The target is a PqqD family protein from Alphaproteobacteria.

Target sequence: MAVSSNFPEPDDLINTAVFHIVDTACFLWETMDDAYVIYDKRSGHSQVLNDFAREIFALFEDGPCSLPDLLIAFEEILERPVEDELKQQIRQTIVIFDSMGLIEPIMSEQEK

Starting minibinder sequence: RRYRPGERLPPVLVRPWGPGDGVTIYTIEPTDAETDEEEIALLARSFRSLPPRDRRLLARILRRLFGFPDEIAREILRRAQ

Here is the predicted structure of the unmutated complex.
């Protein structure tokens, strides 16, 4: 029997899954000139997003996004391909948002 | 933990998030500091490792959203240097 029956690792999930913002009734937010602050009613934590993280969060506010969707959006904004360093920064922002509970994957019980 | 007006300073701590290569999100989270002095010392220590621009931003957030008195926010910044 082959050991090919894989459940995606967390890294594989971050790279492929579509994420959506959790129920926004959980949050309060405040915009400042150089920051975006989200208060999470569930935890009592406040998250202070810089401009970069805010831009990614705004893309999720427009609708569910995967990492490839975000890369396409950034390529259009930048008018050039997204370099590996920037891709890693975008990917890490997804990881952070997910670990904070701001976004969650839209999961299928089946592998693709 | 919910902040309540009229109590001592909200007992919070600032935690940076970020890859080693740049994206920084700050969490302001409840802490179990028992006194205002302990709170100020913890925040100043946290701020010391941060870029000066981010220290000023976080101090402004503490003032506007958490109700920190101006003099306390300035003292945190002073100690963080």
């Amino acid at each position: 029997m082959a050991v090919s029956s894989n459940f995606p690792e967390p890294d594989d999930l971050i790279n492929t899954a579509v994420f959506h913002i959790v129920d926004t009734a959980c949050f309060l937010w405040e915009t400042m000139d150089d920051a975006y602050v989200i208060y999470d009613k569930r935890s009592g934590h406040s998250q202070v997003l810089n401009d970069f993280a805010r831009e990614i969060f705004a893309l999720f506010e427009d609708g569910p996004c995967s990492l490839p969707d975000l890369l396409i959006a950034f390529e259009e904004i930048l008018e050039r391909p997204v370099e590996d360093e920037l891709k890693q920064q975008i990917r890490q922002t997804i990881v952070i948002f997910d670990s904070m509970g701001l976004i969650e994957p839209i999961m299928s019980e089946q592998e693709k | 933990r919910r902040y309540r007006p009229g109590e001592r300073l909200p007992p919070v701590l600032v935690r940076p998030w970020g890859p080693g290569d740049g994206v920084t999100i700050y969490t302001i989270e409840p802490t179990d500091a028992e006194t205002d002095e302990e709170e100020i010392a913890l925040l100043a220590r946290s701020f010391r490792s941060l870029p000066p621009r981010d220290r000023r931003l976080l101090a402004r957030i503490l003032r506007r959203l958490f109700g920190f008195p101006d003099e306390i926010a300035r003292e945190i910044l002073r100690r963080a240097q």

The structures and binding outcomes here are all computed predictions, with no experimental measurements behind them.

## Mutant 1: P19V and D21G

After P19V and D21G, the interface is predicted to be more stable. Both changes sit in a binder loop, where Pro19 grazes the target's Gln92 and Asp21 its Glu85. Val19 has no lasting contact and Gly21 only brushes target Gln89, but the binder's Gly22 gains a backbone hydrogen bond to target Asn50. A freer loop, or the removal of an acid near Glu85, may explain the gain. This mutant becomes the reference, the design that new changes are made on and compared with.

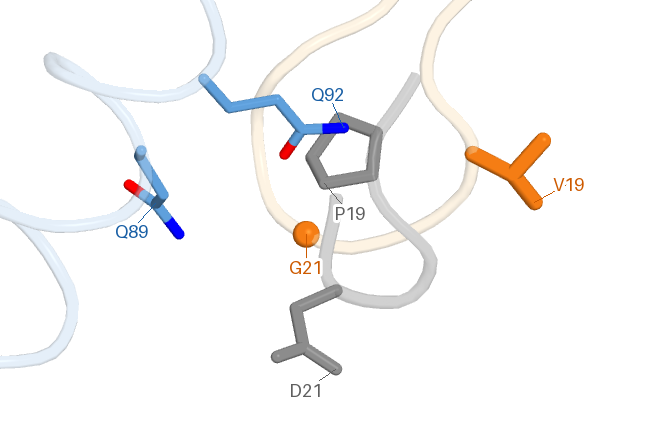
P19V and D21G near target Gln89 and Gln92, with old side chains in gray, new ones in orange and target residues in blue. Each close-up shows one of several predicted models, with close polar atoms joined by dashes; the text goes by what most predictions agree on, which may be fewer bonds.

## Mutant 2: I25W and I28T

For predicted binding, I25W with I28T is strongly detrimental. Both lie on the binder strand that pairs with the target. Ile25 fits among the target's hydrophobic Leu49, Ala53, Ile96, Phe97 and Met100, while Ile28 rests on its Val48 and bonds backbone to backbone with its Ser46. The mutant cannot be placed reliably. Tryptophan may overfill the pocket, and threonine may offer too little nonpolar surface. Neither change is kept.

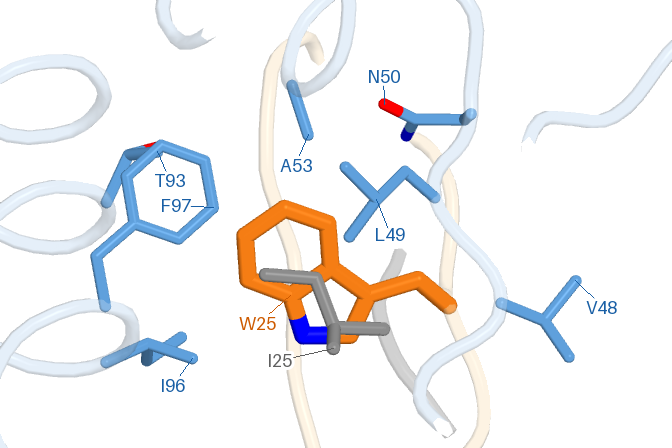
I25W among target Leu49, Ala53, Ile96 and Phe97.

## Mutant 3: D32G and R56E

With D32G and R56E, modelled binding holds about steady. Binder position 32 is in a loop and position 56 in the second helix, and neither engages the target consistently before or after. That is probably why even a charge reversal matters so little. The reference stays as it is.

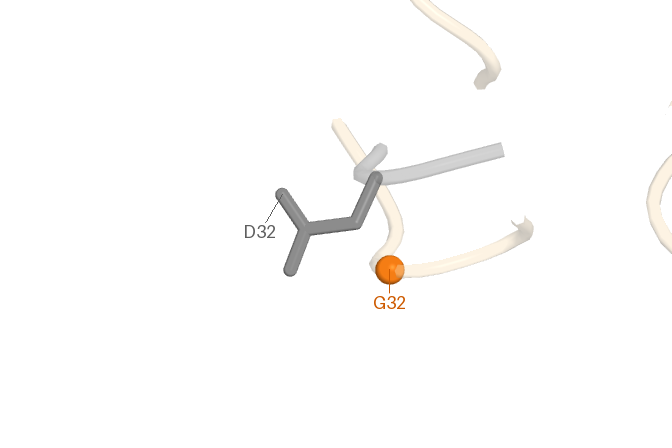
D32G, with no target residue close enough to be drawn.

## Mutant 4: Y26W and P30Y

Carrying Y26W and P30Y, the binder is expected to hold the target more loosely. On the pairing strand, Trp26 keeps tyrosine's backbone hydrogen bond and packing with target Val48, and also reaches Asn50. Binder Pro30 sits against target Gly44, which Tyr30 only skims, and binder Trp17 loses touch with target Ser99. These losses may outweigh the added contact. The pair is dropped.

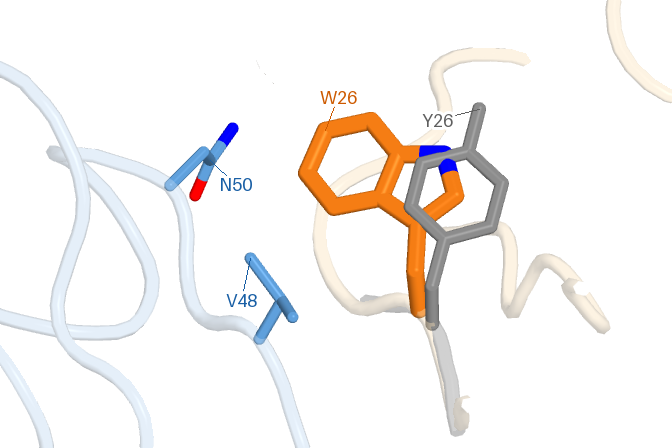
Y26W beside target Val48 and Asn50.

## Mutant 5: G22R

The interface after G22R is computed to be more stable. In the binder loop, Gly22 offers only a backbone hydrogen bond to target Asn50. Arg22 keeps it, adds a backbone bond to target Gln89, and lies against the target's Phe52, Leu86 and Gln89. Next door, binder Val23 trades packing against Gln89 for a backbone bond to it, and meets target Gln92 and Thr93.

Arginine has a long hydrocarbon stem beneath its charged tip, and here it probably helps fasten the loop to the target's helices. This mutant is the new reference.

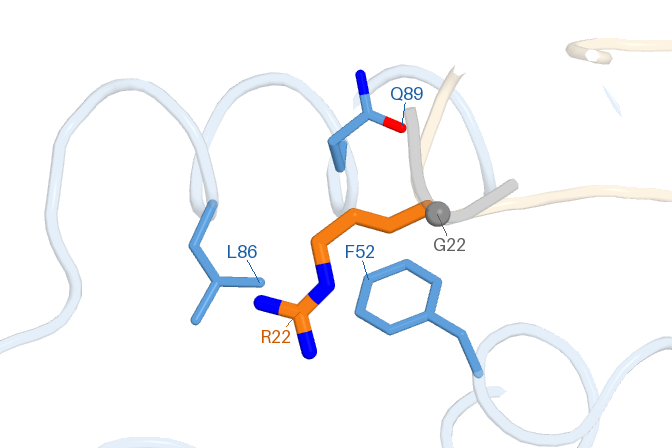
G22R with target Phe52, Leu86 and Gln89.

## Mutant 6: Y26K and L57V

Y26K with L57V is highly detrimental to predicted binding. Binder Lys26 preserves the backbone bond to target Val48 but loses the packing that the tyrosine ring supplies. In the binder's second helix, Leu57 touches target Ala35, whereas the shorter Val57 meets the charged Asp34. The loop also loses its backbone bonds to target Gln89. Poorer nonpolar contact at either site could be responsible, and both changes are discarded.

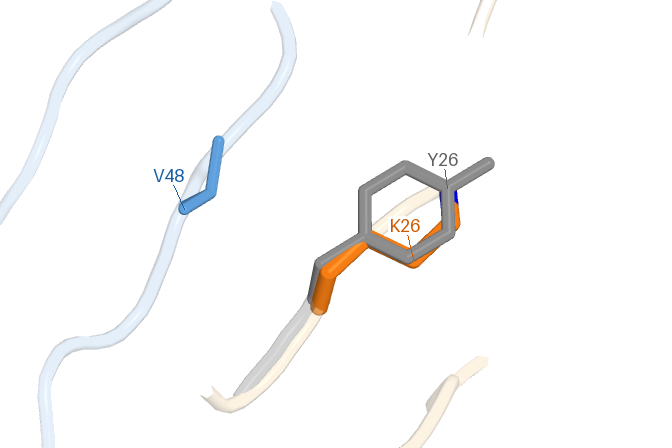
Y26K next to target Val48.

## Mutant 7: T24A and P30L

With T24A and P30L, modelled binding deteriorates. On the binder strand, Ala24 retains threonine's backbone bonds and packing with target Asn50, and Leu30, like Pro30, makes only glancing contact around target His45. The clearer difference is in the loop, where binder Arg22 and Val23 lose their backbone bonds to target Gln89. The cost may therefore be indirect. The reference is unchanged.

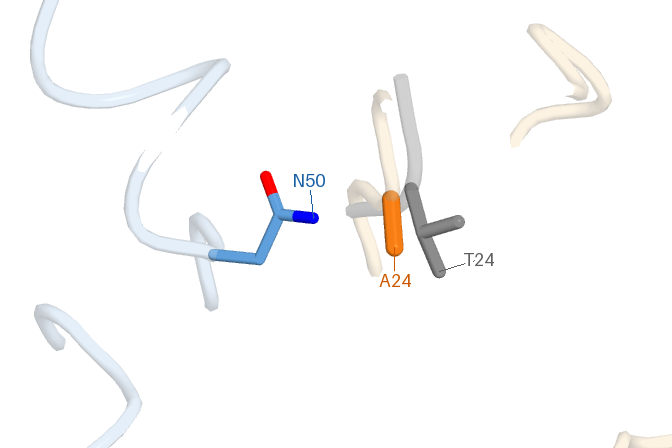
T24A beside target Asn50.

## Mutant 8: Y26W and L58R

The binder with Y26W and L58R is predicted to bind far more loosely, and no trustworthy complex emerges. In the reference, Tyr26 pairs with target Val48, which the binder's helical Leu58 only just reaches. Trp26 still allows docking in mutant 4, so suspicion falls on L58R, perhaps because a charge there disturbs the binder's own packing. It is not tested alone, however, and neither change goes forward.

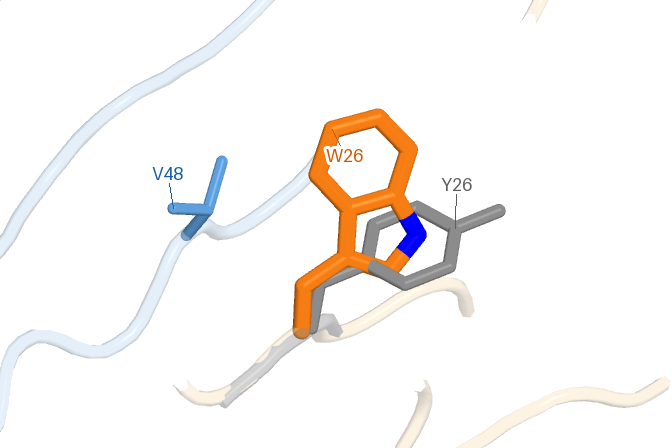
Y26W with target Val48.

## Mutant 9: P5R and R22G

After P5R and R22G, the modelled interface is less stable. Binder position 5 has no lasting target contact as either residue. Returning position 22 to glycine removes its contacts with the target's Asn50, Phe52, Leu86 and Gln89, and binder Val23 loses its bond to Gln89. New contacts from binder Tyr3 to target Tyr39 and Ser46 apparently do not compensate. The result mirrors mutant 5, and the reference stands.

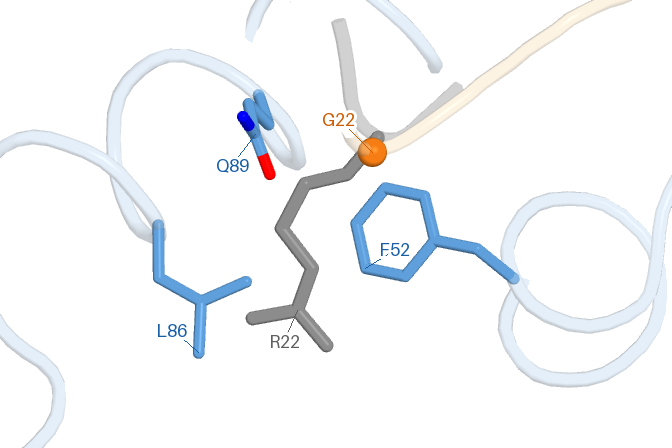
R22G near target Phe52, Leu86 and Gln89.

## Mutant 10: G6R and G21P

For predicted binding, G6R with G21P is beneficial. Binder position 6 has no steady partner before or after, and Pro21 only brushes target Glu85 and Gln89, little more than glycine does. Its loop neighbours shift, though: Val19 settles against target Gln89 and Gln92, while Val23 leaves target Gln92 and Thr93 for Ala53. Proline restricts the backbone and may hold the loop in a useful shape, although Arg6 could also contribute. Both changes enter the reference.

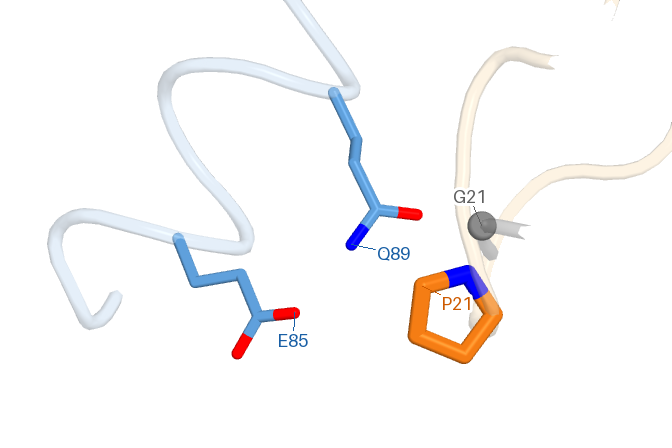
G21P near target Glu85 and Gln89.

## Mutant 11: V19K and P21L

With V19K and P21L, computed binding deteriorates sharply. Binder Lys19 gives up valine's contacts with target Gln89 and Gln92, and Leu21 takes them over. Meanwhile, binder Arg22 slips off target Leu86, and binder Val23 moves from target Ala53 toward Thr93 and Ile96. The loop seems to adopt a less favorable arrangement despite its new contacts. Neither change is kept.

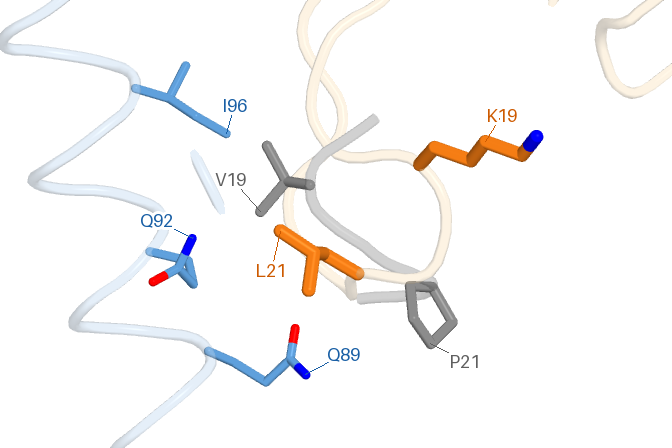
V19K and P21L near target Gln89, Gln92 and Ile96, with the old binder laid onto the new pose.

## Mutant 12: I28N and L57K

Given I28N and L57K, the binder is expected to bind much more loosely, and its position on the target becomes uncertain. The reference uses Ile28 on its strand to cover target Val48, and Leu57 on its helix to cover target Ala35. Polar asparagine and charged lysine are costly to shield from water, so both are plausible mismatches for these nonpolar partners. The pair is set aside.

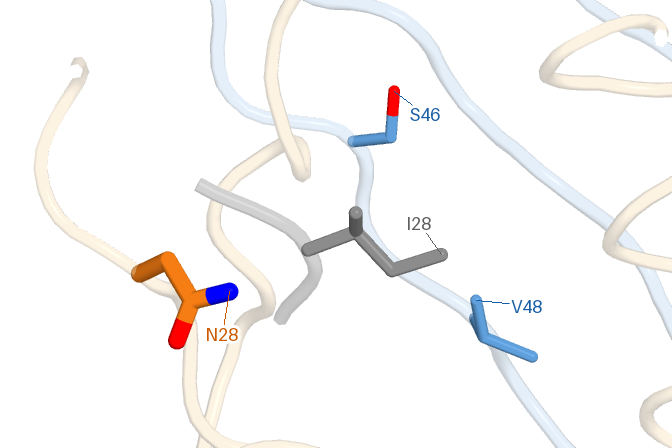
I28N beside target Ser46 and Val48, with the mutant laid onto the earlier design's pose.

## Mutant 13: V23Y and R64W

The interface after V23Y and R64W is predicted to be far less stable. Binder Val23 nestles among target Phe52, Ala53 and Gln89, but the larger Tyr23 keeps only Phe52, and the loop's backbone bonds to Gln89 disappear. On the binder helix, Trp64 still touches target Met32 but cannot replace arginine's salt bridge to target Glu30. Crowding in the loop and the lost charge pair may both count. The reference remains.

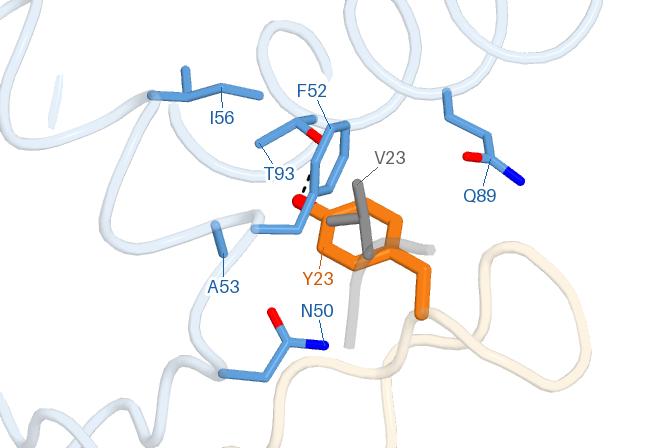
V23Y among target Phe52, Ala53, Gln89 and Thr93.

## Mutant 14: V19I

For modelled binding, V19I is roughly neutral. Binder Ile19 keeps valine's contacts with target Gln89 and Gln92, and with its extra carbon also reaches Ile96. This part of the loop appears to accept a slightly larger branched side chain, but the added contact brings no clear benefit. Val19 stays in the reference.

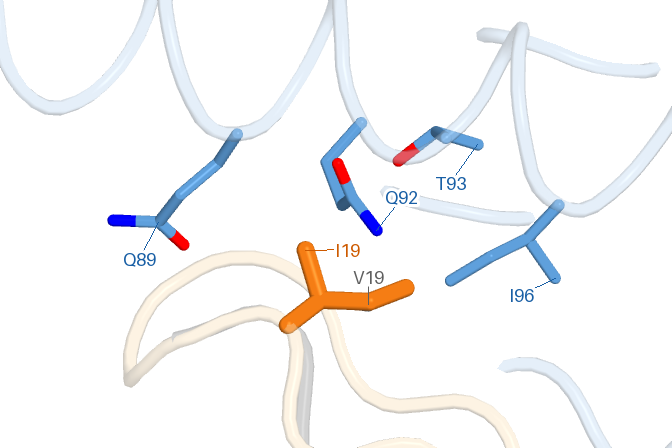
V19I with target Gln89, Gln92, Thr93 and Ile96.

## Mutant 15: E29D and R60L

With E29D and R60L, predicted binding falls far below the reference. On the binder strand, Asp29 leans on target His45 as glutamate does. On the helix, Leu60 maintains contact with target Met32 but forfeits arginine's salt bridge to target Asp34. That is the most evident explanation, though binder Ile25 also loses target Leu49, and the shorter acid may play a part. Both changes are dropped.

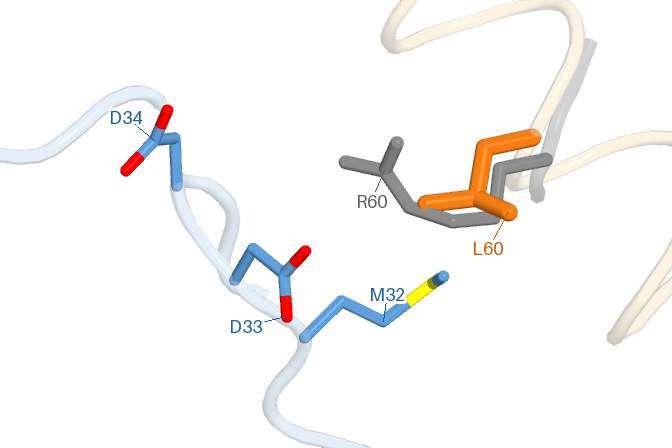
R60L beside target Met32, Asp33 and Asp34.

## Mutant 16: W17H and R22G

A binder bearing W17H and R22G is computed to bind more loosely. In the loop, His17 still meets target Ile96 and Met100, although with a smaller, more polar ring than tryptophan's. Gly22 again loses all of arginine's steady contacts, and binder Val23 lets go of target Ala53 and its bond to Gln89. Given mutants 5 and 9, losing Arg22 could be explanation enough, so histidine's effect is unclear. The reference is retained.

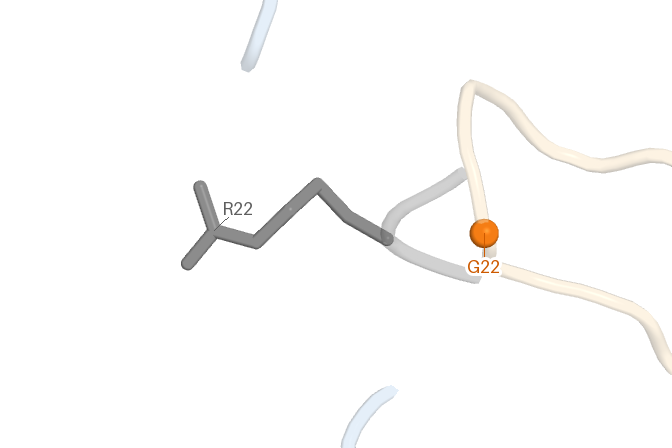
R22G with the old binder laid onto the new pose and no target residue close enough to be drawn.

## Mutant 17: E29L

After E29L, the modelled interface is about as stable as before. Leucine lies against target His45 just as the binder's Glu29 does, which suggests that this strand position does not need a negative charge. Binder Arg22 loses its packing against target Gln89 at no evident cost. The change is not carried forward.

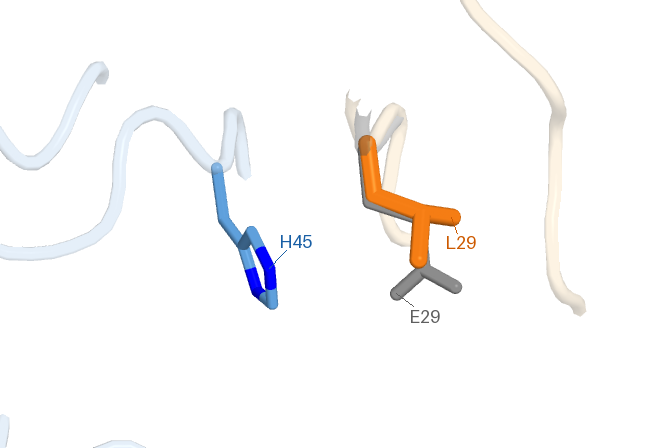
E29L against target His45.

## Mutant 18: W17Y and G20S

W17Y with G20S is strongly detrimental to predicted binding. Binder Tyr17 keeps tryptophan's partners, target Ile96 and Met100, and Ser20, like glycine, only skims the target near Gln89. However, binder Val19 comes away from Gln89, and binder Arg22 swaps its backbone bond to that residue for a different hydrogen bond. The loop may need glycine's backbone freedom or tryptophan's broad ring, but the contacts do not readily explain so large a drop. Neither change is kept.

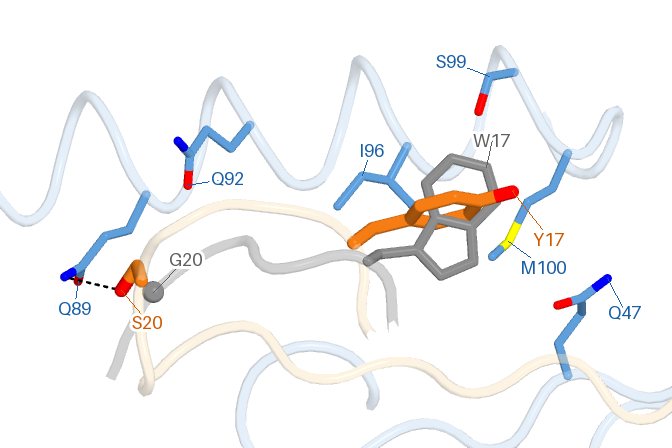
W17Y and G20S near target Gln89, Gln92, Ile96 and Met100.

## Mutant 19: I25E and E29D

With I25E and E29D, computed binding deteriorates severely, leaving no dependable model of the complex. In the reference, Ile25 sits among target Leu49, Ala53 and Ile96, and Glu29 touches target His45. Burying a glutamate in that hydrophobic pocket is a likely problem. Still, E29D also appears in the much weaker mutant 15, so it may share the responsibility. The reference does not change.

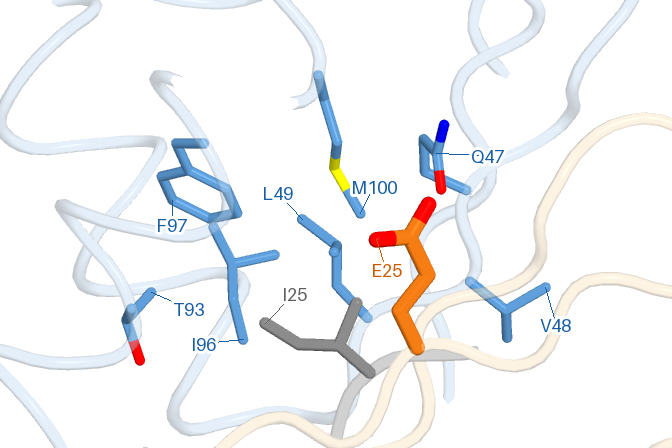
I25E among target Leu49, Ile96, Phe97 and Met100, with the mutant laid onto the earlier design's pose.

## The final design

The best design overall is mutant 10, predicted to bind far better than the start. It differs from the starting sequence by G6R, P19V, D21P and G22R.

Final sequence: RRYRPRERLPPVLVRPWGVGPRVTIYTIEPTDAETDEEEIALLARSFRSLPPRDRRLLARILRRLFGFPDEIAREILRRAQ

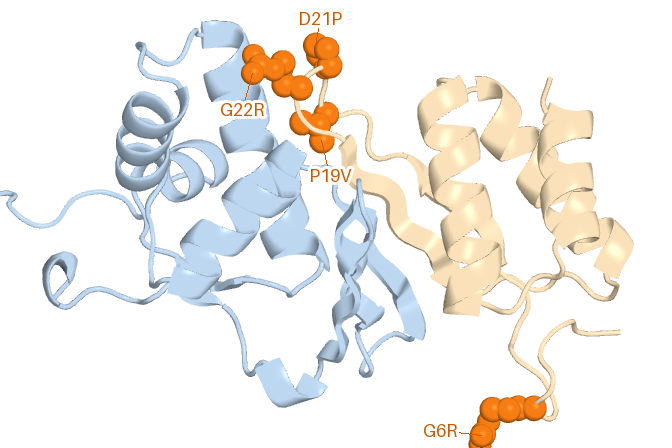
The whole final complex, with the target in pale blue, the binder in pale orange and the side chains that differ from the start as orange spheres.

## What this target wants

The predictions favor a binder strand that pairs with the target's backbone, joining binder positions 24, 26 and 28 to target Asn50, Val48 and Ser46. The best designs have Ile25 in the hydrophobic pocket, Ile28 over Val48 and an aromatic Tyr26. Binder position 29 accepts leucine as readily as glutamate.

On the binder's helix, they favor nonpolar Leu57, Ile61 and Leu65 over the target surface around Met32, Ala35 and Val37, with binder Arg60 and Arg64 forming salt bridges to target Asp34 and Glu30.

In the binder's loop, Arg22 has the clearest support, as it improves predicted binding on its own. Around it, the favored combination is Trp17 against target Ile96 and Met100, valine or isoleucine at 19, Gly20, Pro21 and a compact Val23, with backbone hydrogen bonds to target Gln89.

Most setbacks involve paired changes, so the warnings are less certain individually. The predictions argue against very bulky or charged residues at binder position 25, polar replacements at the nonpolar contacts, removing the helix's salt bridges, and changes that pull the loop away from the target's Gln89.